Q: The target is a DUF6879 domain-containing protein from Actinomycetes.

Target sequence: MPESFDELLAKCSRTALKLEFRDQYMSGDPGYVAWEAGDLDRAVEEYAGWTATARGAIERGVQMKRARVVSEPVSEYITFEHAVTARVNVAAGEQIRWVPRQRVSDLALPGNDVWIFDDSVLQFCLFGGDGRFVANEVNTDPDLVKLCVTAFEAAWERGIDHDQYSVSA

Starting minibinder: LNFDDDDPKNKELKKELKEIWKELAEDYNEIFKGAGYYFSVDSVLTSDYSLKDLLTIVLRAAKELYDYYEYNQ

In silico complex, binder last:
């Protein structure tokens, strides 16, 4: 049986890397609904569980990096993600870079969002065209792992640290 | 449709929506934790969301669960 995200992160000891490609995710997220209503503080509060989870892994010594490939001009959903990132992800100790999609036209990137744990286990996150979650797929094929690690590092090198990336007009 | 949060009927509806959210959120969290999306079920239950926002949360979550189960049959 494939391991859950919680089980994969609990076993992770060195690095947890996330490569993201979508401009739209789930609109039913309570944090996003709070954001749409103009309540940034509540939007941040809805992610306290993630902040605690990520902080726990980082305190165990896991290095967490997230590369967010985005289309510019950014969507309202990406504007929301950017608005909460400092108080959610960065506050936990994640390293976050934003990667404008026009800067990666020449890279060989995987087709789906993916977590890479300890350069050895992948969890692909599959979404429908409207942003709805479809499924996770765990994969340990060494060739596919190498492809995703290489892609992550290439995208990361072209990324902009969160505190230097602006989504404002 | 009246979303006045001070209306006693709407206060009672918010309590009912929170009970529905509690049921949906167990499935929603189980499914979407796998994608690495975490949110606090308790935060929605204890927060002072307006009736309109709470209804939006419940309806969108229900739609996303419906679409997930339909696609994965």
């Amino acid at each position: 049986m494939p391991e859950s995200f919680d089980e994969l992160l609990a076993k992770c000891s060195r690095t947890a890397l996330k490569l993201e490609f979508r401009d739209q995710y789930m609109s039913g997220d309570p944090g996003y609904v709070a954001w749409e209503a103009g309540d940034l503080d509540r939007a941040v509060e809805e992610y306290a569980g993630w902040t605690a989870t990520a902080r726990g892994a980082i305190e165990r010594g896991v290095q967490m990096k997230r590369a967010r490939v985005v289309s510019e001009p950014v969507s309202e959903y990406i504007t929301f993600e950017h608005a909460v990132t400092a108080r959610v992800n960065v506050a936990a100790g994640e390293q976050i870079r934003w990667v404008p999609r026009q800067r990666v036209s020449d890279l060989a990137l995987p087709g789906n969002d993916v977590w890479i744990f300890d350069d050895s286990v992948l969890q692909f996150c599959l979404f429908g065209g409207d942003g709805r979650f479809v499924a996770n797929e765990v994969n340990t094929d060494p060739d596919l792992v190498k492809l995703c690690v290489t892609a992550f590092e290439a995208a990361w090198e072209r990324g902009i640290d969160h505190d230097q990336y602006s989504v404002s007009a | 449709l009246n979303f006045d949060d001070d209306d006693p009927k709407n206060k009672e509806l918010k309590k009912e929506l929170k009970e529905i959210w509690k049921e949906l959120a167990e499935d929603y969290n189980e499914i979407f934790k796998g994608a690495g999306y975490y949110f606090s079920v308790d935060s929605v239950l204890t927060s002072d969301y307006s009736l309109k926002d709470l209804l939006t949360i419940v309806l969108r979550a229900a739609k996303e669960l419906y679409d997930y189960y339909e696609y994965n049959q």

A: All structures and binding effects here are computed, as none of these binders has been made or tested.

Q: The first mutant is D42E, in the binder's second helix, where D42 has no lasting contact with the target. What happens?

A: Predicted binding is about the same, so the starting design remains the incumbent. E42 keeps the charge and finds no steady partner either.

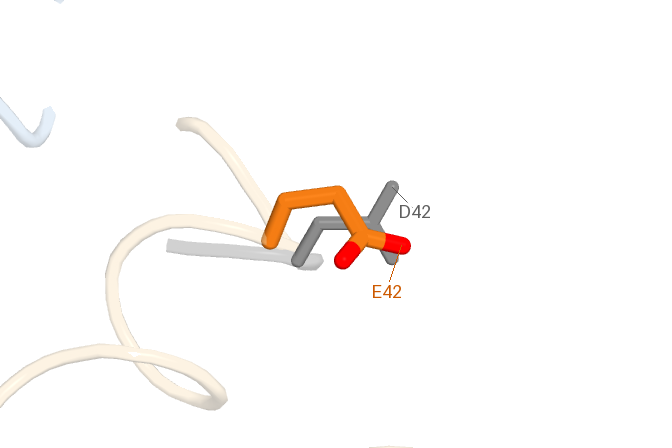
D42E has no target residue near enough to draw; in the close-ups, old side chains are gray, new ones orange and target residues blue. Each close-up shows one of several predicted models, with close polar atoms joined by dashes; the text counts only contacts that most of the models share.

Q: What about D53E? In the binder's third helix, D53 grazes target V33 and A37.

A: The modelled interface is essentially unchanged, and the substitution is not kept. The longer E53 rests against target A37, apparently to little effect.

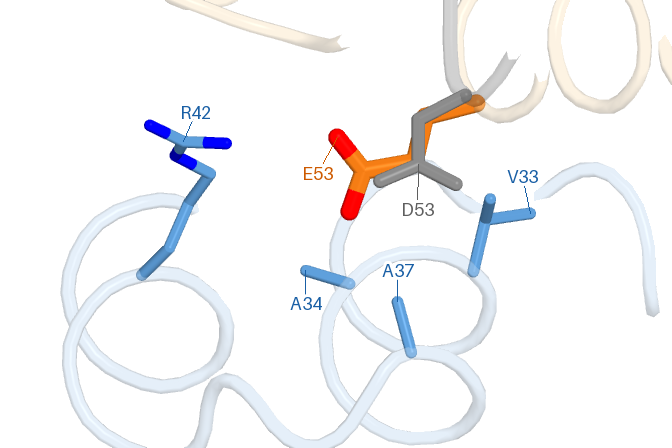
D53E beside target V33, A37 and R42.

Q: Suppose D53E comes with Y37I and F39K. In the loop after the binder's first helix, Y37 lies against target Y25, M26 and F127, and F39 against target P30.

A: This mutant is predicted to bind worse and is dropped. Its placement is too uncertain to read contacts. Since D53E alone is neutral, losing the aromatic rings is a plausible cause, though their effects cannot be separated.

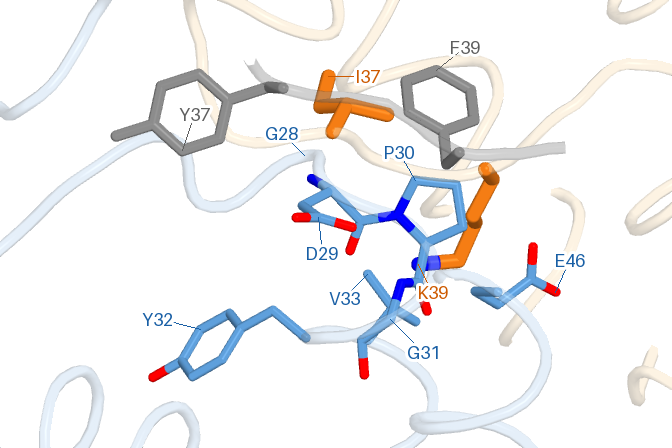
Y37I and F39K, overlaid on the earlier design's pose, near target D29, P30 and E46.

Q: Next are K33V, Y38K and D48E. Binder K33, in the first helix, brushes target F5 and D6. In the loops, Y38 touches target F5 and W50 and hydrogen-bonds to D6, while D48 skims target R42.

A: It is less likely to bind, by the model, so the incumbent stays. No reliable pose emerges. Lysine may be a poor replacement for a ring among aromatic neighbours, but that substitution is not isolated.

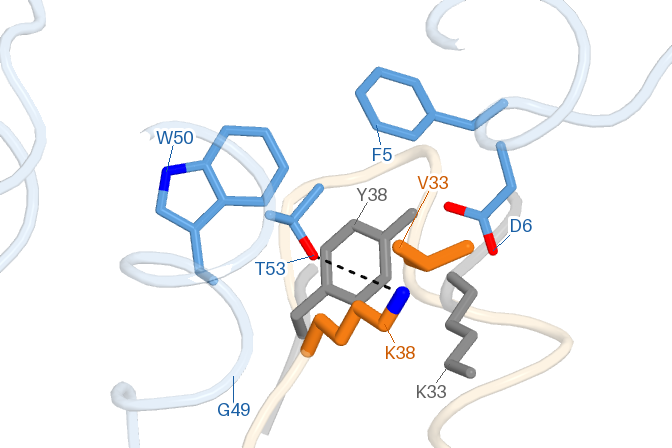
Y38K and K33V near target F5, D6 and W50.

Q: And Y38F alone, removing the hydroxyl from the tyrosine that bonds to target D6?

A: The modelled interface improves, making this the incumbent. F38 packs against target G49 and W50, and its backbone hydrogen-bonds to that of W50. The ring may settle better against this helix once released from D6.

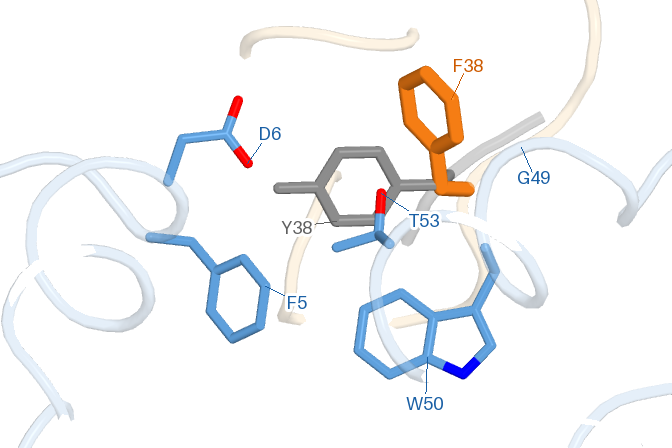
Y38F with target D6, G49 and W50.

Q: How does D53E fare on this background? Binder D53 still only grazes target V33 and A37.

A: Now it is predicted to bind far worse and is discarded. E53 rests on target A37 just as before, so the contacts do not explain the difference. A neutral result need not transfer between backgrounds.

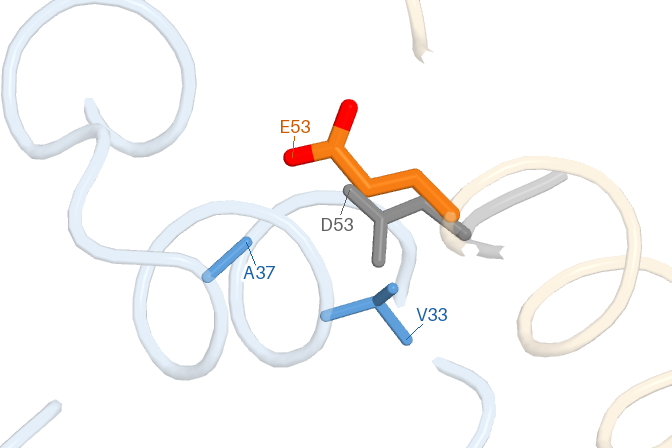
D53E next to target V33 and A37.

Q: Take S40I. In the binder's loop, S40 shares a backbone hydrogen bond with target E46.

A: The modelled interface deteriorates sharply, and S40 stays. I40 only skims target E45, E46 and Y47. The backbone bond disappears, as do binder F39's contact with target P30 and binder S47's bond to target R42. A bulky, branched side chain may distort the loop and displace its neighbours.

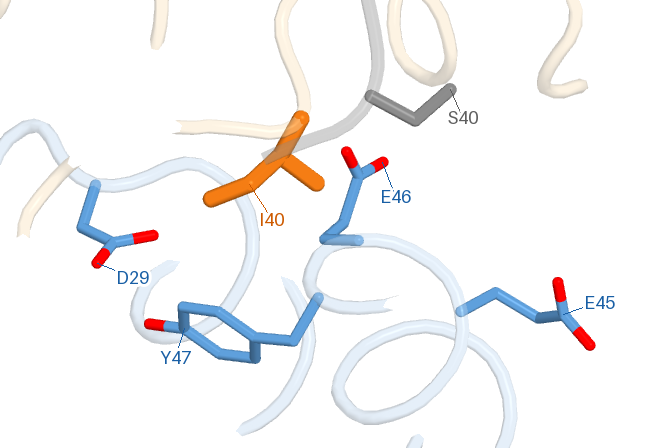
S40I near target E45, E46 and Y47.

Q: What does F39N do, replacing the binder ring that sits on target P30?

A: The mutant is less likely to bind, by the model, and is set aside. N39 still touches P30 and adds a hydrogen bond to target D29. That probably cannot repay the loss of a broad aromatic face against proline.

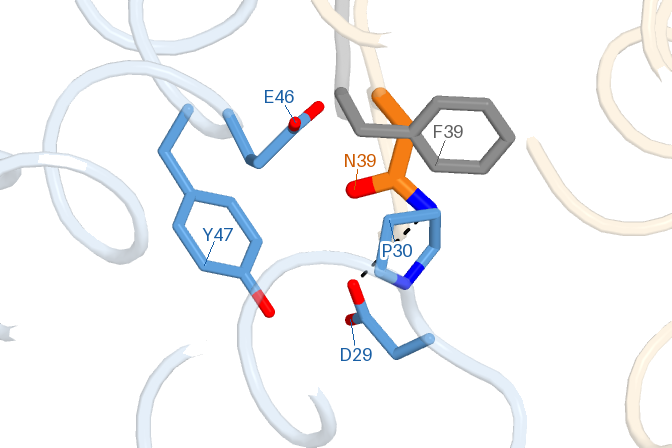
F39N with target D29 and P30.

Q: Now E30Q, F39K and Y49H together. Binder E30, in the first helix, has no steady partner, F39 covers target P30, and loop residue Y49 lies on target R42 and hydrogen-bonds to E46.

A: It is predicted to bind much worse, so none is kept. There is no dependable pose to inspect. The result fits a preference for phenylalanine at 39, although the other substitutions could contribute.

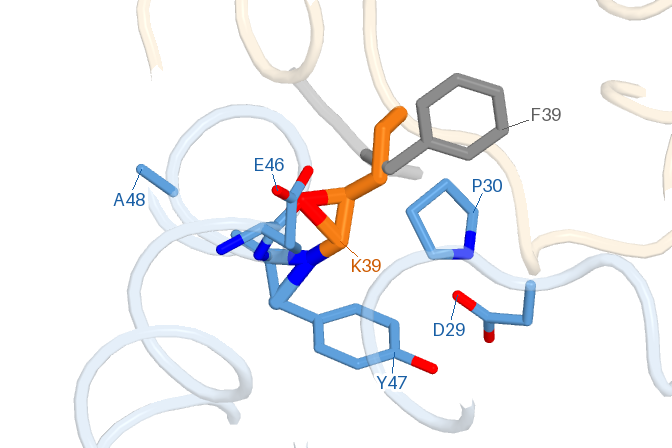
F39K near target D29, P30 and E46.

Q: In the incumbent, binder K33 touches target F5 and forms a salt bridge with D6. What about K33R?

A: The modelled interface deteriorates, and lysine stays. R33 preserves the bridge but loses the contact with target F5. Charge alone seems insufficient, as lysine's carbon chain may also supply useful packing.

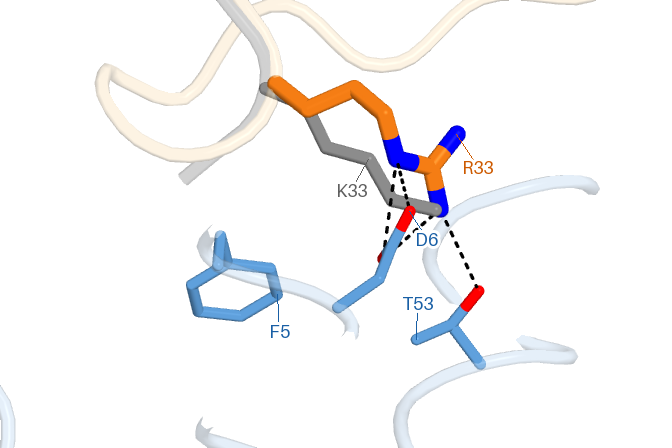
K33R beside target F5 and D6.

Q: A35, ending the binder's first helix, touches target C125 and F133. What comes of A35M?

A: This mutant is predicted to bind better and becomes the incumbent. M35 reaches target M26, F127 and F133, and its backbone hydrogen-bonds to target K18. The flexible, nonpolar chain probably fills space that alanine leaves empty. Binder S40 loses its backbone bond to target E46, so that bond alone is unlikely to explain the S40I result.

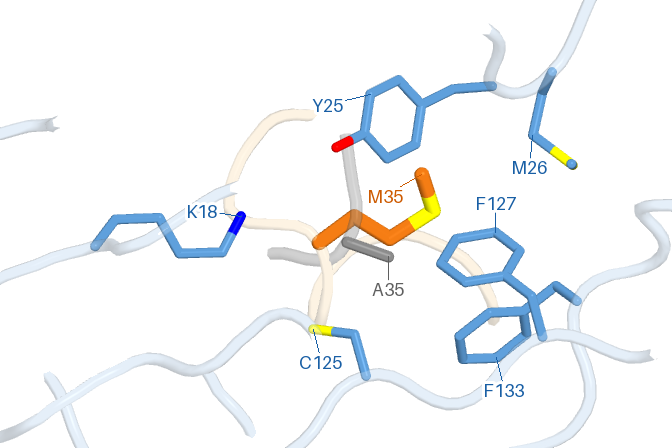
A35M among target K18, M26, F127 and F133.

Q: Consider W21Y, L24R and F38W. In the binder's first helix, W21 rests on target P30 and L24 has no steady target contact. F38 now touches target G49.

A: By the model, it is far less likely to bind, and it is dropped. Y21 hardly reaches P30, R24 finds no partner, and W38 packs on target F5 and W50. Binder K63 comes near the like-charged target R132, although binder D67 gains a salt bridge there. Hydrogen bonds from binder Y28, M35 and E64 vanish, suggesting a wider shift that cannot be pinned on one substitution.

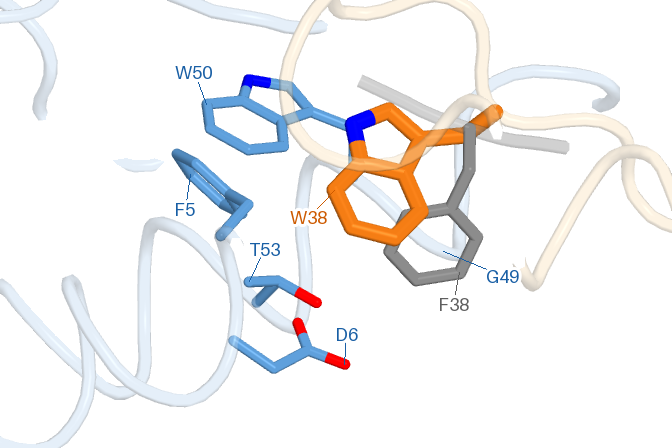
F38W with target F5, G49 and W50.

Q: How about S47Q, D53Y and Y68L? Binder loop residue S47 hydrogen-bonds to target R42. In the third helix, D53 now packs on target V33, and Y68 on target F133 and V134.

A: The modelled interface deteriorates greatly, and the incumbent stands. With no trustworthy pose, the cause is unclear. Crowding at 47 or 53 and reduced packing at 68 are all possible.

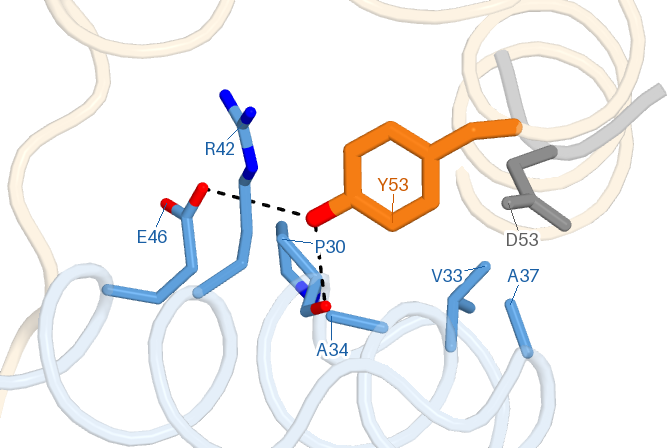
D53Y near target V33, A37 and R42.

Q: Then Y37F, E64D and D67T. Binder Y37 now lies against target Y47. In the third helix, E64 touches target M26 and hydrogen-bonds to S27 and G28, while D67's backbone bonds to target R132.

A: The mutant is predicted to bind far worse and is not kept. F37 still touches Y47. D64 stays on M26 but trades its hydrogen bonds for a salt bridge with R132, and T67 merely packs on that arginine. Binder E70 loses its own bridge to R132, which binder K63 approaches. Aspartate may be too short for the S27 and G28 backbone, though it is not isolated here.

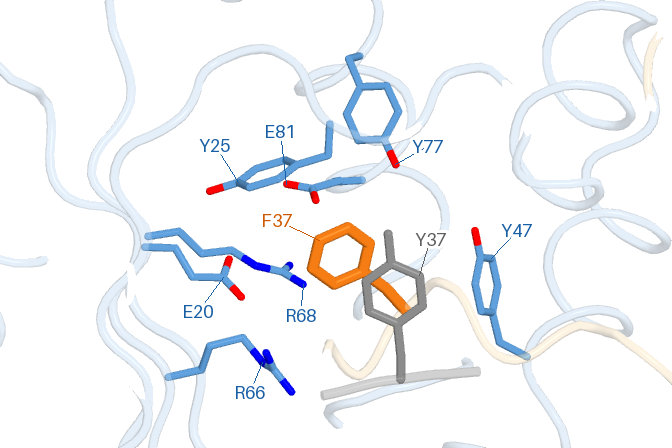
Y37F near target Y47, R68 and E81.

Q: What of G34M, E64Y and Y68M? Binder G34, in the first helix, lightly touches target F5, W115, Q123, C125 and N136. E64 bonds to target S27 and G28, and Y68 covers target F133 and V134.

A: It is much less likely to bind, by the model, and is discarded. M34 packs on target F133 and N136, Y64 bonds to F133's backbone instead of S27 and G28, and M68 scarcely reaches V134. Binder Y28 gains contacts with target M26 and G28, but binder F32 leaves F133, and D67 and E70 lose their bonds to R132. Added bulk may rearrange the interface, with no single substitution clearly responsible.

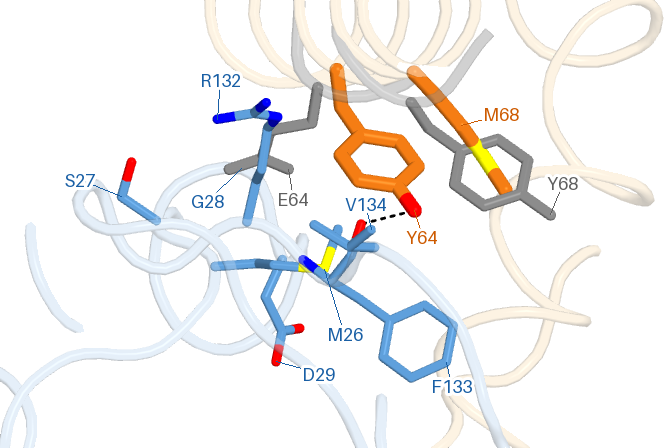
E64Y and Y68M around target M26, S27, R132 and F133.

Q: Next come Y49E, A61S and Y71I. Binder Y49 touches target A34 and R42 and bonds to E46. In the third helix, A61 brushes target G28, and Y71 rests on target V134.

A: The modelled interface deteriorates, so the incumbent stays. E49 forms a salt bridge with R42 but sits near the like-charged E46. S61 still just brushes G28, I71 touches target R132 and V134, and binder D67 swaps its backbone bond to R132 for a salt bridge. Repulsion at 49 may offset the attraction, but the other substitutions could matter too.

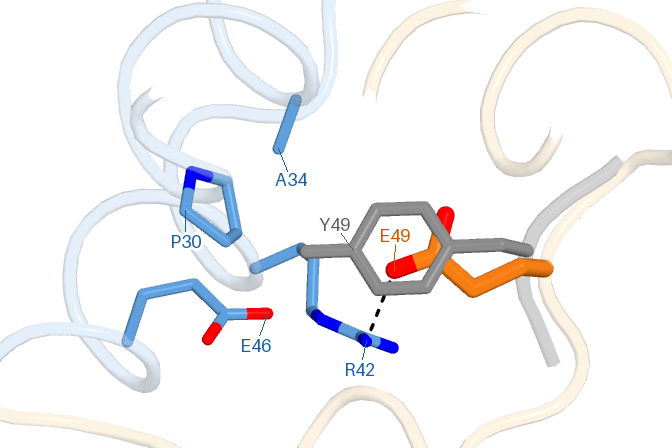
Y49E with target A34, R42 and E46.

Q: S43, in the binder's second helix, hydrogen-bonds to target E46. What does S43A do?

A: It is predicted to bind much worse, and serine stays. A43 hardly touches E46, while binder M35 loses its bond to target K18 and binder E70 its bridge to target R132. The hydroxyl probably helps hold the binder in position by pairing with the carboxylate.

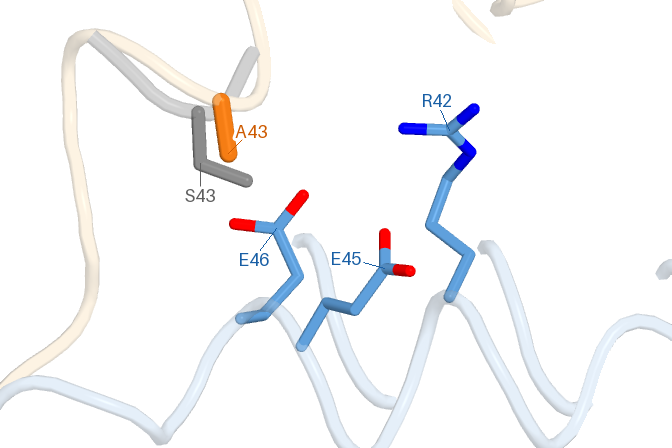
S43A beside target R42 and E46.

Q: And L24I, F38Y and D42E together? Binder L24 and D42 lack steady target contacts, and F38 touches target G49.

A: This mutant is more likely to bind, by the model, and becomes the incumbent. I24 and E42 still have no steady partners. Y38 packs on target G49, W50 and T53, hydrogen-bonding to T53 rather than D6 as it did originally. Binder Y28 gains a bond to target G28 and binder I31 reaches target M26, while binder M35 leaves M26 and F32 leaves target F133. The hydroxyl's new partner may explain why tyrosine suits this background, but the gain belongs to the combination.

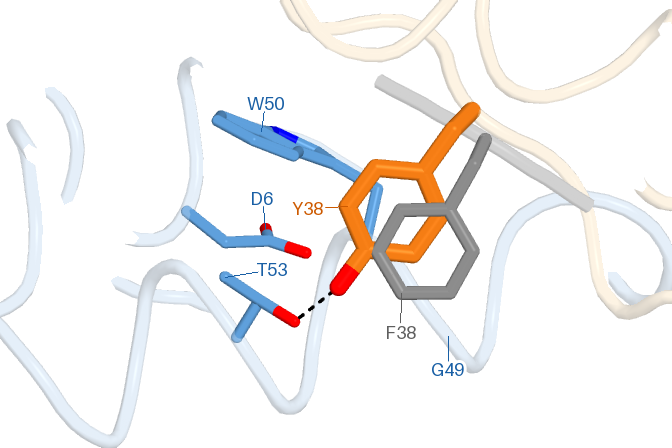
F38Y with target G49, W50 and T53.

Q: Which design is best overall?

A: That last mutant, which is predicted to bind far better than the start and has a confidently modelled interface. It carries L24I, A35M and D42E, with tyrosine restored at 38.

Final sequence: LNFDDDDPKNKELKKELKEIWKEIAEDYNEIFKGMGYYFSVESVLTSDYSLKDLLTIVLRAAKELYDYYEYNQ

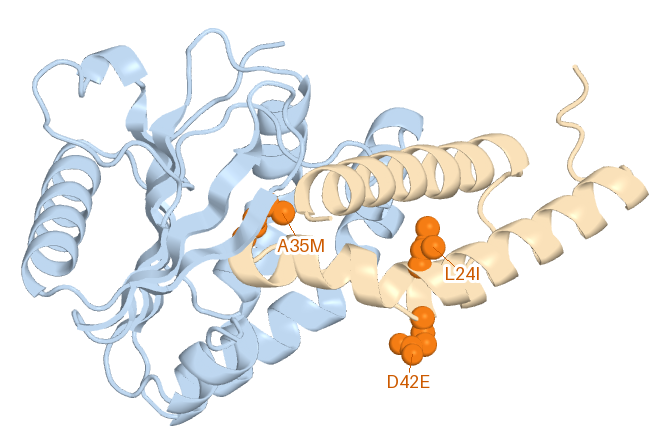
The final complex, with the target pale blue, the binder pale orange and side chains that differ from the start as orange spheres.

Q: What does this target want from a binder?

A: The predictions favor nonpolar packing supported by well-placed polar groups. The clearest preferences on the binder are methionine at 35 near target F127, phenylalanine at 39 on target P30, serine at 40 and 43 by target E46, and lysine at 33 against target F5 and D6. Position 38 suits phenylalanine or tyrosine against target G49 and W50, depending on the background.

Evidence from combined substitutions is less direct. It favors keeping binder W21 on target P30, a small G34, Y37 in the loop, S47 and Y49 by target R42, E64 reaching the backbone of target S27 and G28, and Y68 over target F133 and V134.

The predictions disfavor bulk at 40, losing the hydroxyl at 43, and trading aromatic packing for a polar contact at 39. Even conservative substitutions such as K33R and D53E can weaken predicted binding, and a new salt bridge is no guarantee of a gain.